# A nanobody against a Campylobacterales nucleotidyltransferase domain protein

The starting design was a nanobody whose CDR2 and CDR3 rested against a mostly helical surface of a polymerase beta nucleotidyltransferase domain-containing protein from Campylobacterales.

Target sequence: MKIELKLQELLSQYDFISNVLIFGSFALDKQNSMSDIDIAIQTTRDIDIFTIGEIISNLESALAIKIDLVILNNLYKKSPLLAYNIYQSHKQVYINDVEKYNDFKSNALHYYLDFKPIIEEQNRAFLKRVENGTIAKTKTA

Starting nanobody: QLQLVESGGGLVQAGGSMRLSCAASRNIELMLVGWHRQAPGKQRELVAKILLRVTNYADSVKGRFTISRDNTKNTVYLQMNSLKVEDTAVYYCAAINFSTDETYWGQGTQVTVSS

Co-folded model of the target and the binder:
């Protein structure tokens, strides 16, 4: 049985999970026997850390595989690079709320595009400081 | 191998109650266990499932049926209340071990609801 079908059977039991994606090595078909399963979920309401822990524990018990679980809700605001990477490379386990899924994709792209120029400006400023230090060294000659 | 044996079926009047049992030959605590039913001329359908303490029900039985487990007896139960004629079916117990990709089915127990 494919991992997507197993996860669908296991996660569809939770009424607050609207959408489920796989990312990381399992999404790229590069997994081995030691690989974690990276799962991303969208929820209909906030869930506490105890609920997250219970989901992970239940999945690990049923599958005998280590689970990393990410909450997609507002991820593009907190971790725009991670959200963008998931947007670019994932498998759908199931989508029960297509509108919420499309909003994630749109926001992951847009927040990354807003974030990208800030990194590029910081890199240019860093390189200019290195260049100025090099210029200062050559002036002593 | 795992063996599953259903019991508790029989004839009951509409509005009545009945409890089905699925006894397993060994520990099923980490398996997804479900009750399925097949009415004459219809496809087999999921009725209820349980993994650890998490339960799920078909819409047609919500509020009337309750799935539960007793891990000390390796047994899963289906309590059926407010039974309707349309609940008449052969009820099957199934267990899935996702770590080994093994699926096990019982032989089924007949439930007949008379008006």
């Amino acid at each position: 049985m494919k991992i997507e079908l197993k996860l669908q059977e296991l996660l569809s039991q939770y009424d607050f999970i609207s959408n489920v994606l796989i990312f990381g090595s399992f999404a790229l078909d590069k997994q081995n026997s030691m690989s974690d399963i990276d799962i991303a979920i969208q929820t209909t309401r906030d869930i506490d850390i105890f609920t997250i822990g219970e989901i992970i524990s239940n999945l690990e018990s049923a599958l005998a595989i280590k689970i990393d679980l990410v909450i997609l809700n507002n991820l593009y605001k907190k971790s725009p690079l991670l959200a963008y990477n998931i947007y670019q490379s994932h498998k759908q386990v199931y989508i029960n709320d297509v509108e919420k899924y499309n909003d994630f994709k749109s926001n992951a792209l847009h927040y990354y595009l807003d974030f990208k120029p800030i990194i590029e400006e910081q890199n240019r400023a860093f390189l200019k400081r290195v260049e100025n230090g090099t210029i200062a060294k050559t002036k002593t000659a | 191998q795992l063996q599953l044996v259903e019991s508790g079926g029989g004839l009951v009047q509409a509005g009545g109650s009945m409890r089905l049992s699925c006894a397993a030959s060994r520990n099923i605590e980490l398996m997804l266990v479900g009750w399925h039913r097949q009415a004459p001329g219809k496809q087999r359908e999921l009725v209820a499932k349980i993994l650890l303490r998490v339960t799920n029900y078909a819409d047609s039985v919500k509020g009337r049926f309750t799935i539960s487990r007793d891990n000390t007896k390796n047994t899963v139960y289906l309590q059926m209340n407010s039974l309707k004629v349309e609940d008449t079916a052969v009820y099957y117990c199934a267990a899935i071990n996702f770590s080994t990709d093994e699926t096990y089915w019982g032989q089924g127990t007949q439930v007949t609801v008379s008006s």

Every structure here was predicted, and each effect reflects a computed assessment of the interface rather than a measurement. Numbering runs sequentially along each chain, not by an antibody scheme.

In CDR3, F98 lay against target M1, K6, E9 and L10, D101 formed a salt bridge with target K6, and S99 made a backbone hydrogen bond with target A62. In CDR2, K49 paired with target E9, while L51, L52, V54 and N56 together covered target A62, N58, Y14 and Q13.

## The contacts at target K6, N58 and S61

The first candidate combined L52->H with D101->L, and predicted affinity decreased. Leucine could not keep the salt bridge to target K6, and histidine put a polar ring where L52 had met target N58. The complex was not reliably placed, and either replacement could have been responsible.

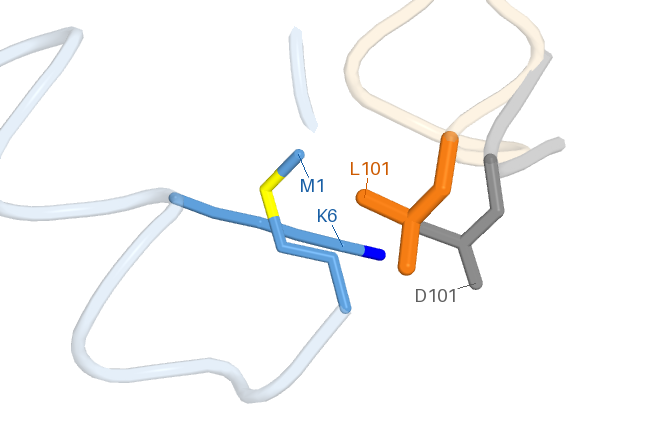
D101->L near target M1 and K6, overlaid on the earlier pose, with the old side chain gray, the new one orange and target residues blue. Here and below, any dashes link polar atoms that lie close in one sampled model; the text follows the consensus of the predictions, so the two can differ.

L30->F with L52->M was predicted to strengthen binding and became the current lead. In CDR1, L30 had only grazed target S61 and A62, whereas phenylalanine settled against S61; methionine kept the contact with target N58. The broader ring may have helped, though the replacements were not separated.

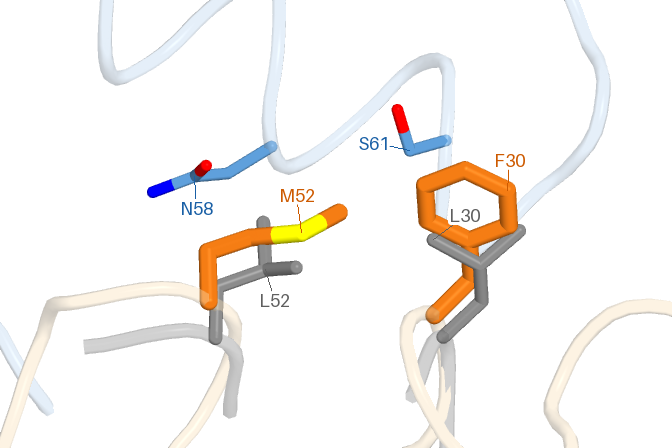
L30->F and L52->M beside target N58 and S61.

## CDR3 and the target's N-terminal helix

F98->Y with S99->T was strongly disfavored by the calculation. Tyrosine added a hydroxyl to the ring nestled among target M1, K6, E9 and L10, and threonine added a branch beside the backbone bond to target A62. Crowding was plausible, but there was no dependable pose to confirm it.

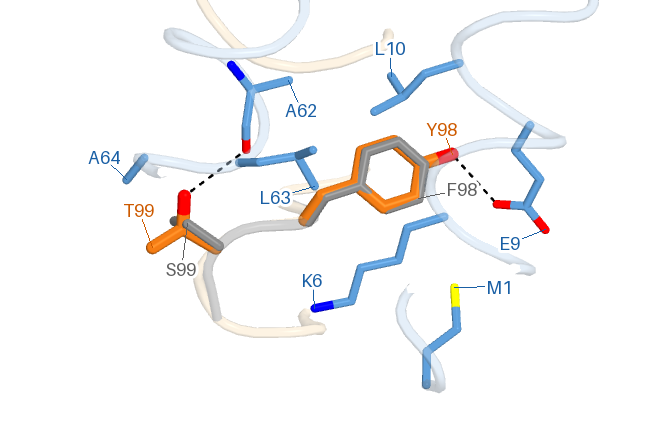
F98->Y and S99->T with target M1, K6, E9, L10 and A62.

Predicted affinity fell sharply with I50->F and F98->W. Both added bulk, one at a CDR2 position that had only brushed target Q13, the other against the target's N-terminal helix. The indole may have been too large, although the binding mode was uncertain.

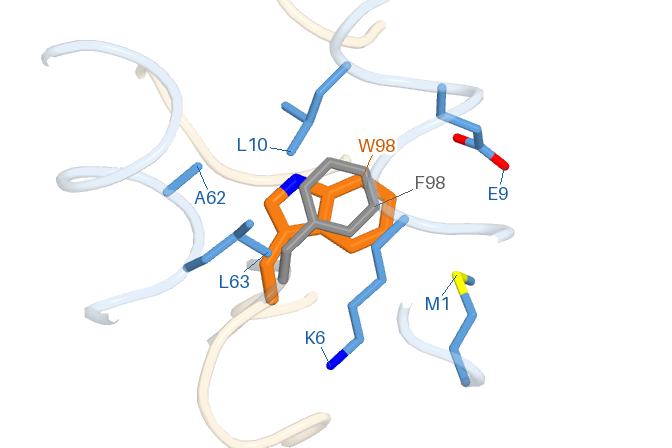
F98->W among target M1, K6, E9 and L10.

The candidate carrying K49->S and F98->R was expected to be a much weaker binder. Serine gave up the salt bridge to target E9, and arginine brought positive charge to a site bordered by target K6 and L10. Neither effect could be checked in a trustworthy structure.

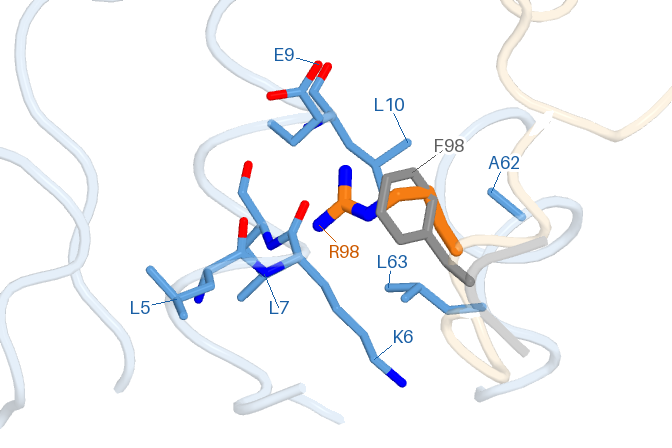
F98->R overlaid on the earlier pose, near target K6, E9 and L10.

F98->H alone was predicted to weaken binding greatly. No convincing pose emerged, but this loss belonged to one position. Histidine is smaller and more polar, suggesting that target M1, L10 and the aliphatic stems of K6 and E9 preferred a nonpolar ring.

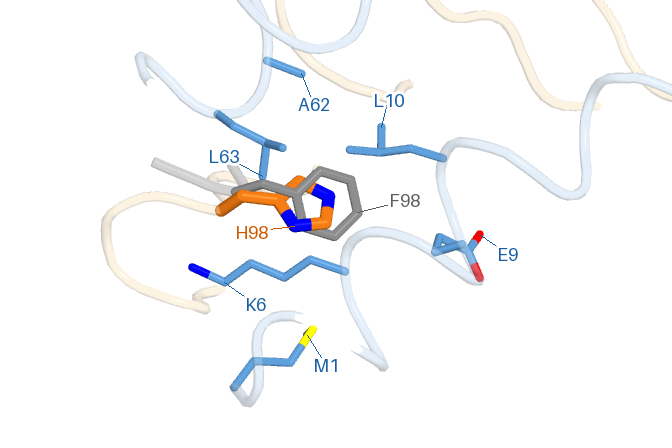
F98->H overlaid on the earlier pose, among target M1, K6, E9 and L10.

## Around target Q13 and Y14

With N56->L and D101->T, predicted affinity decreased steeply. The binder lost an amide beside target Q13 and the charge that paired with target K6. No reliable placement was found, and their separate costs remained unknown.

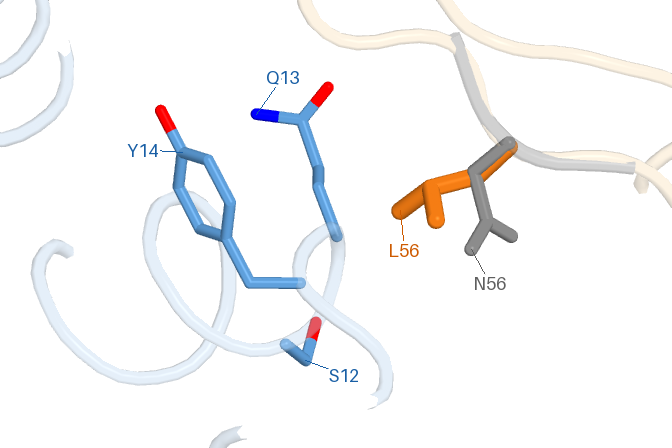
N56->L overlaid on the earlier pose, beside target S12, Q13 and Y14.

L32->H with V54->H was heavily disfavored by the calculation. L32 in CDR1 had leaned on target E9, and V54 on target Q13 and Y14. Polar rings might have suited either spot poorly, but the modelled complex was too uncertain to say.

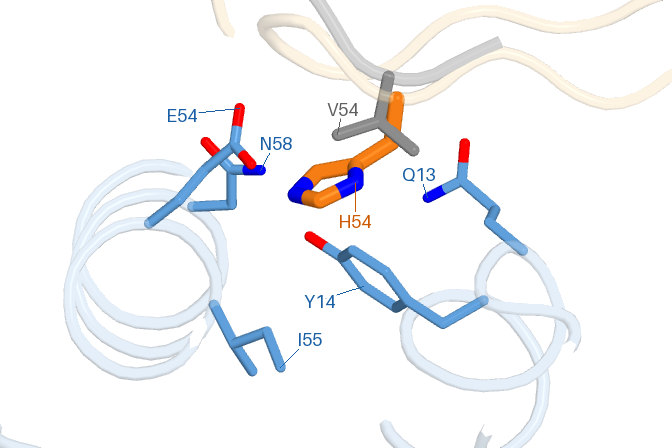
V54->H overlaid on the earlier pose, near target Q13, Y14, E54 and N58.

Pairing I50->H with V54->H left predicted affinity about the same, so the current lead stayed. H50 had no persistent target contact, H54 touched target Q13 but no longer Y14, and D101 gained a hydrogen bond to the backbone of target M1. Histidine was evidently tolerable at binder position 54, which cast suspicion on L32->H in the preceding candidate.

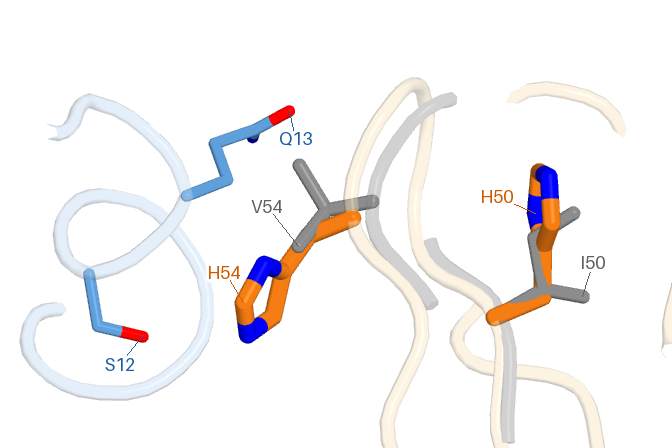
V54->H and I50->H near target S12 and Q13, with the old binder overlaid on the new pose.

V54->G alone greatly increased predicted affinity and was carried forward. Valine had contacted target Q13 and Y14, yet glycine scarcely reached Q13, so direct contacts did not explain the gain. Glycine permits backbone angles that valine and histidine resist, and may have let CDR2 settle more comfortably.

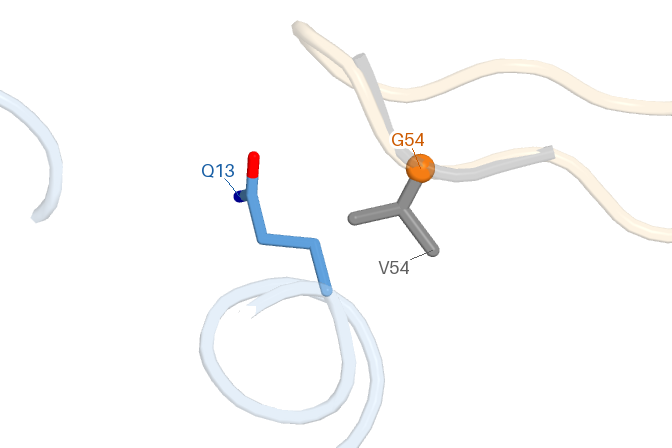
V54->G beside target Q13, with the old binder overlaid on the new pose.

## From target A62 and L63 across to E9

M52->L with S99->A was favored by the calculation and became the current lead. The restored leucine touched target Q13 and N58, as methionine had by then. Alanine kept serine's backbone bond to target A62 and its contact with L63. The unchanged contacts offered no explanation, though shedding a hydroxyl beside a leucine may have helped.

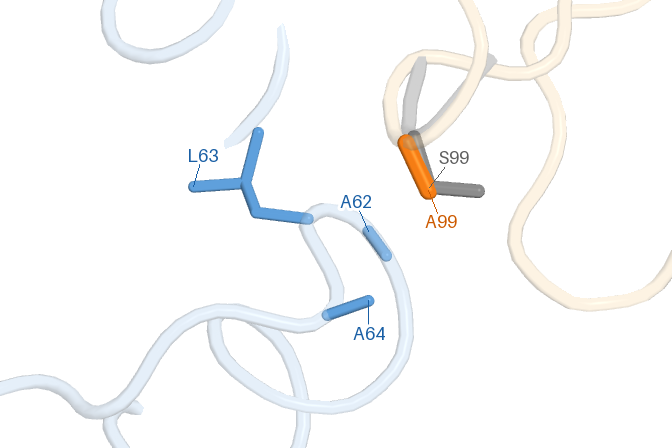
S99->A beside target A62, L63 and A64.

A much weaker binder was expected from L32->T. Leucine made only glancing contact with target E9 in the current lead, too little to account for the loss, and the candidate could not be placed securely. Perhaps L32 supported the neighboring binder loops in a way that neither threonine nor histidine could.

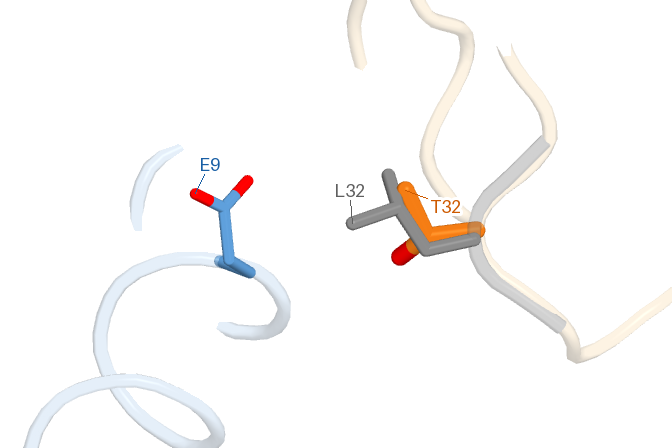
L32->T overlaid on the earlier pose, near target E9.

R53->Y with F98->D was predicted to weaken binding severely. In the current lead, R53 of CDR2 made a salt bridge with target E54 and a backbone hydrogen bond to target Q13, while F98 also reached target L63. Tyrosine removed the charge and aspartate removed the nonpolar ring; either might explain why no credible pose was found.

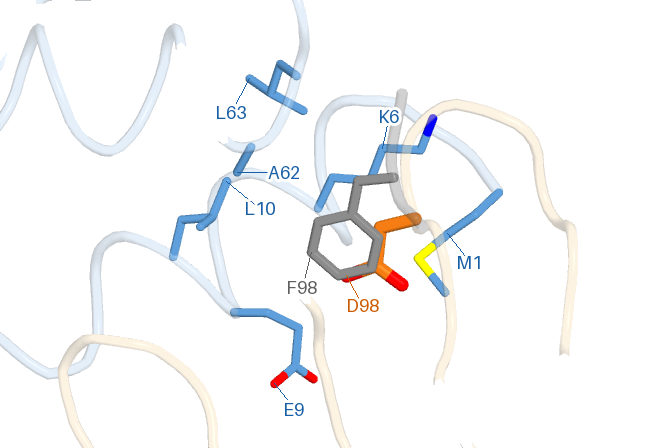
F98->D overlaid on the earlier pose, among target M1, K6, E9, L10 and L63.

## CDR1 and the salt bridges

F30->Y made no appreciable difference to predicted affinity and was not kept. Both rings lay across target N58, S61 and A62, suggesting that the hydroxyl had room but added little.

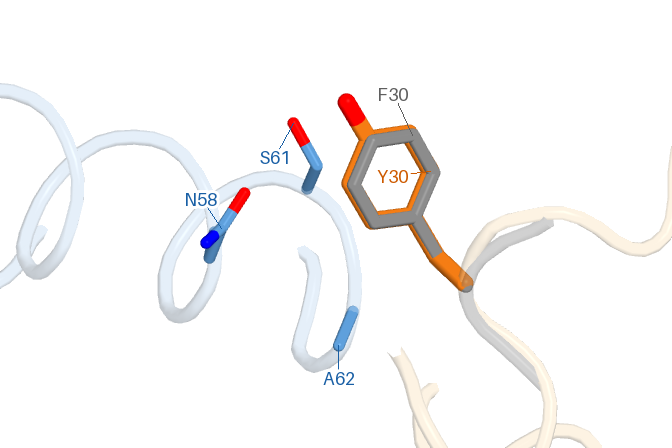
F30->Y against target N58, S61 and A62.

For F30->N with D101->L, predicted affinity dropped a long way. A small amide replaced the ring covering target N58, S61 and A62, and leucine could not reproduce the bonds from D101 to target K6 and the M1 backbone. As with the other candidates lacking D101, the pose was unresolved.

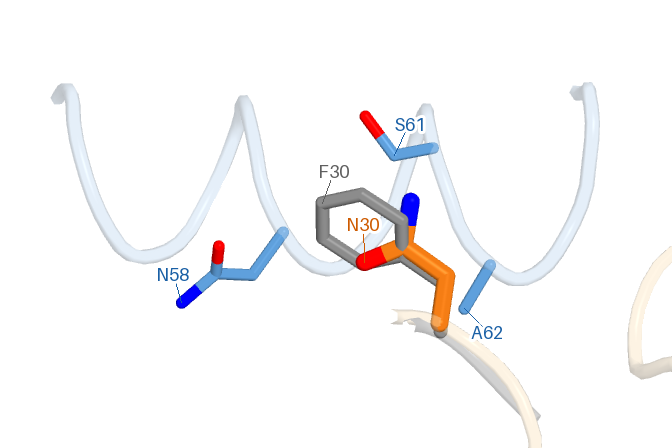
F30->N overlaid on the earlier pose, near target N58, S61 and A62.

K49->N with L51->V was expected to bind far more weakly. K49 had paired with target E9, and L51 now rested on target E9 and L10. Shortening both side chains probably cost charge pairing and nonpolar contact, though no firm model showed this.

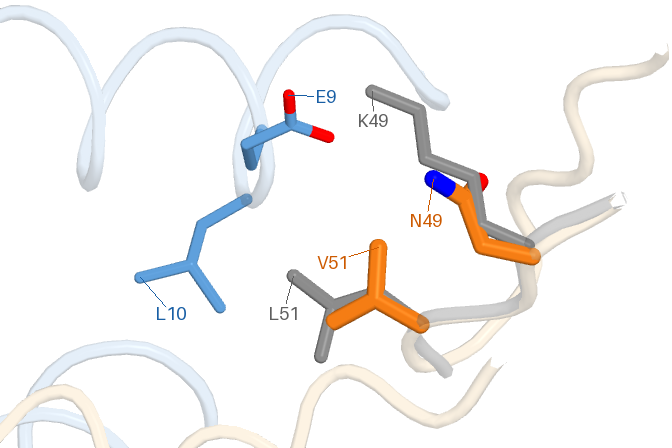
L51->V and K49->N overlaid on the earlier pose, beside target E9 and L10.

The combination of F30->T and K49->R was strongly disfavored by the calculation. Threonine still touched target S61 and A62 but lost N58, while arginine preserved the salt bridge to target E9. Losing the ring was a plausible cause, but arginine's different shape could also have mattered.

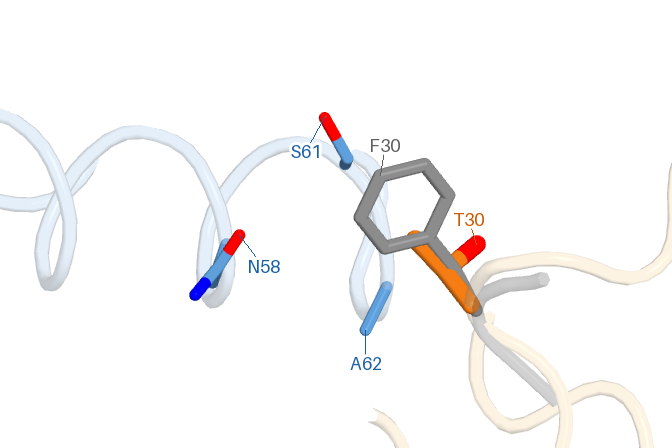
F30->T beside target N58, S61 and A62.

## The interface as a whole

The best design overall was the lead obtained with M52->L and S99->A. It differed from the start by L30->F, V54->G and S99->A, had a confidently modelled interface, and was expected to be a much stronger binder.

Final nanobody: QLQLVESGGGLVQAGGSMRLSCAASRNIEFMLVGWHRQAPGKQRELVAKILLRGTNYADSVKGRFTISRDNTKNTVYLQMNSLKVEDTAVYYCAAINFATDETYWGQGTQVTVSS

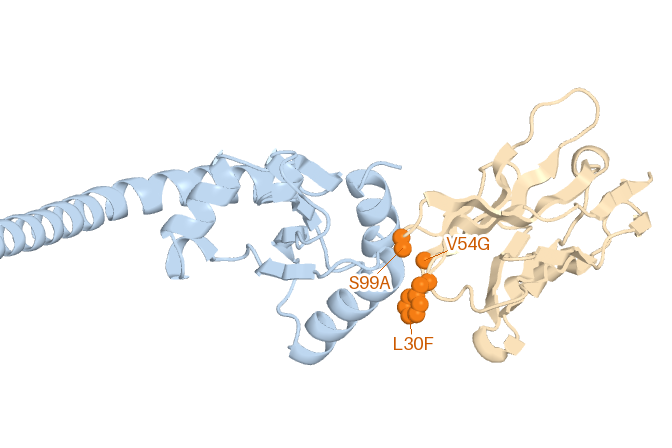
The final complex, with the target pale blue, the binder pale orange and side chains that differ from the start as orange spheres.

The predictions favored a nonpolar center flanked by charge pairs. Binder F98 covered target M1, K6, E9, L10 and L63, with L51 nearby and L52 spanning target Q13 and N58. Around them, binder K49, R53 and D101 paired with target E9, E54 and K6, respectively. Every candidate that altered one of those three binder residues was disfavored, although none was replaced alone.

Elsewhere on the binder, the calculations favored an aromatic ring at 30, either phenylalanine or tyrosine, along with leucine at 32, glycine at 54 and a small residue at 99 that kept the backbone bond to target A62. They argued against polar side chains at 32, against giving up the salt bridges and, most consistently, against making F98 larger, more polar or charged.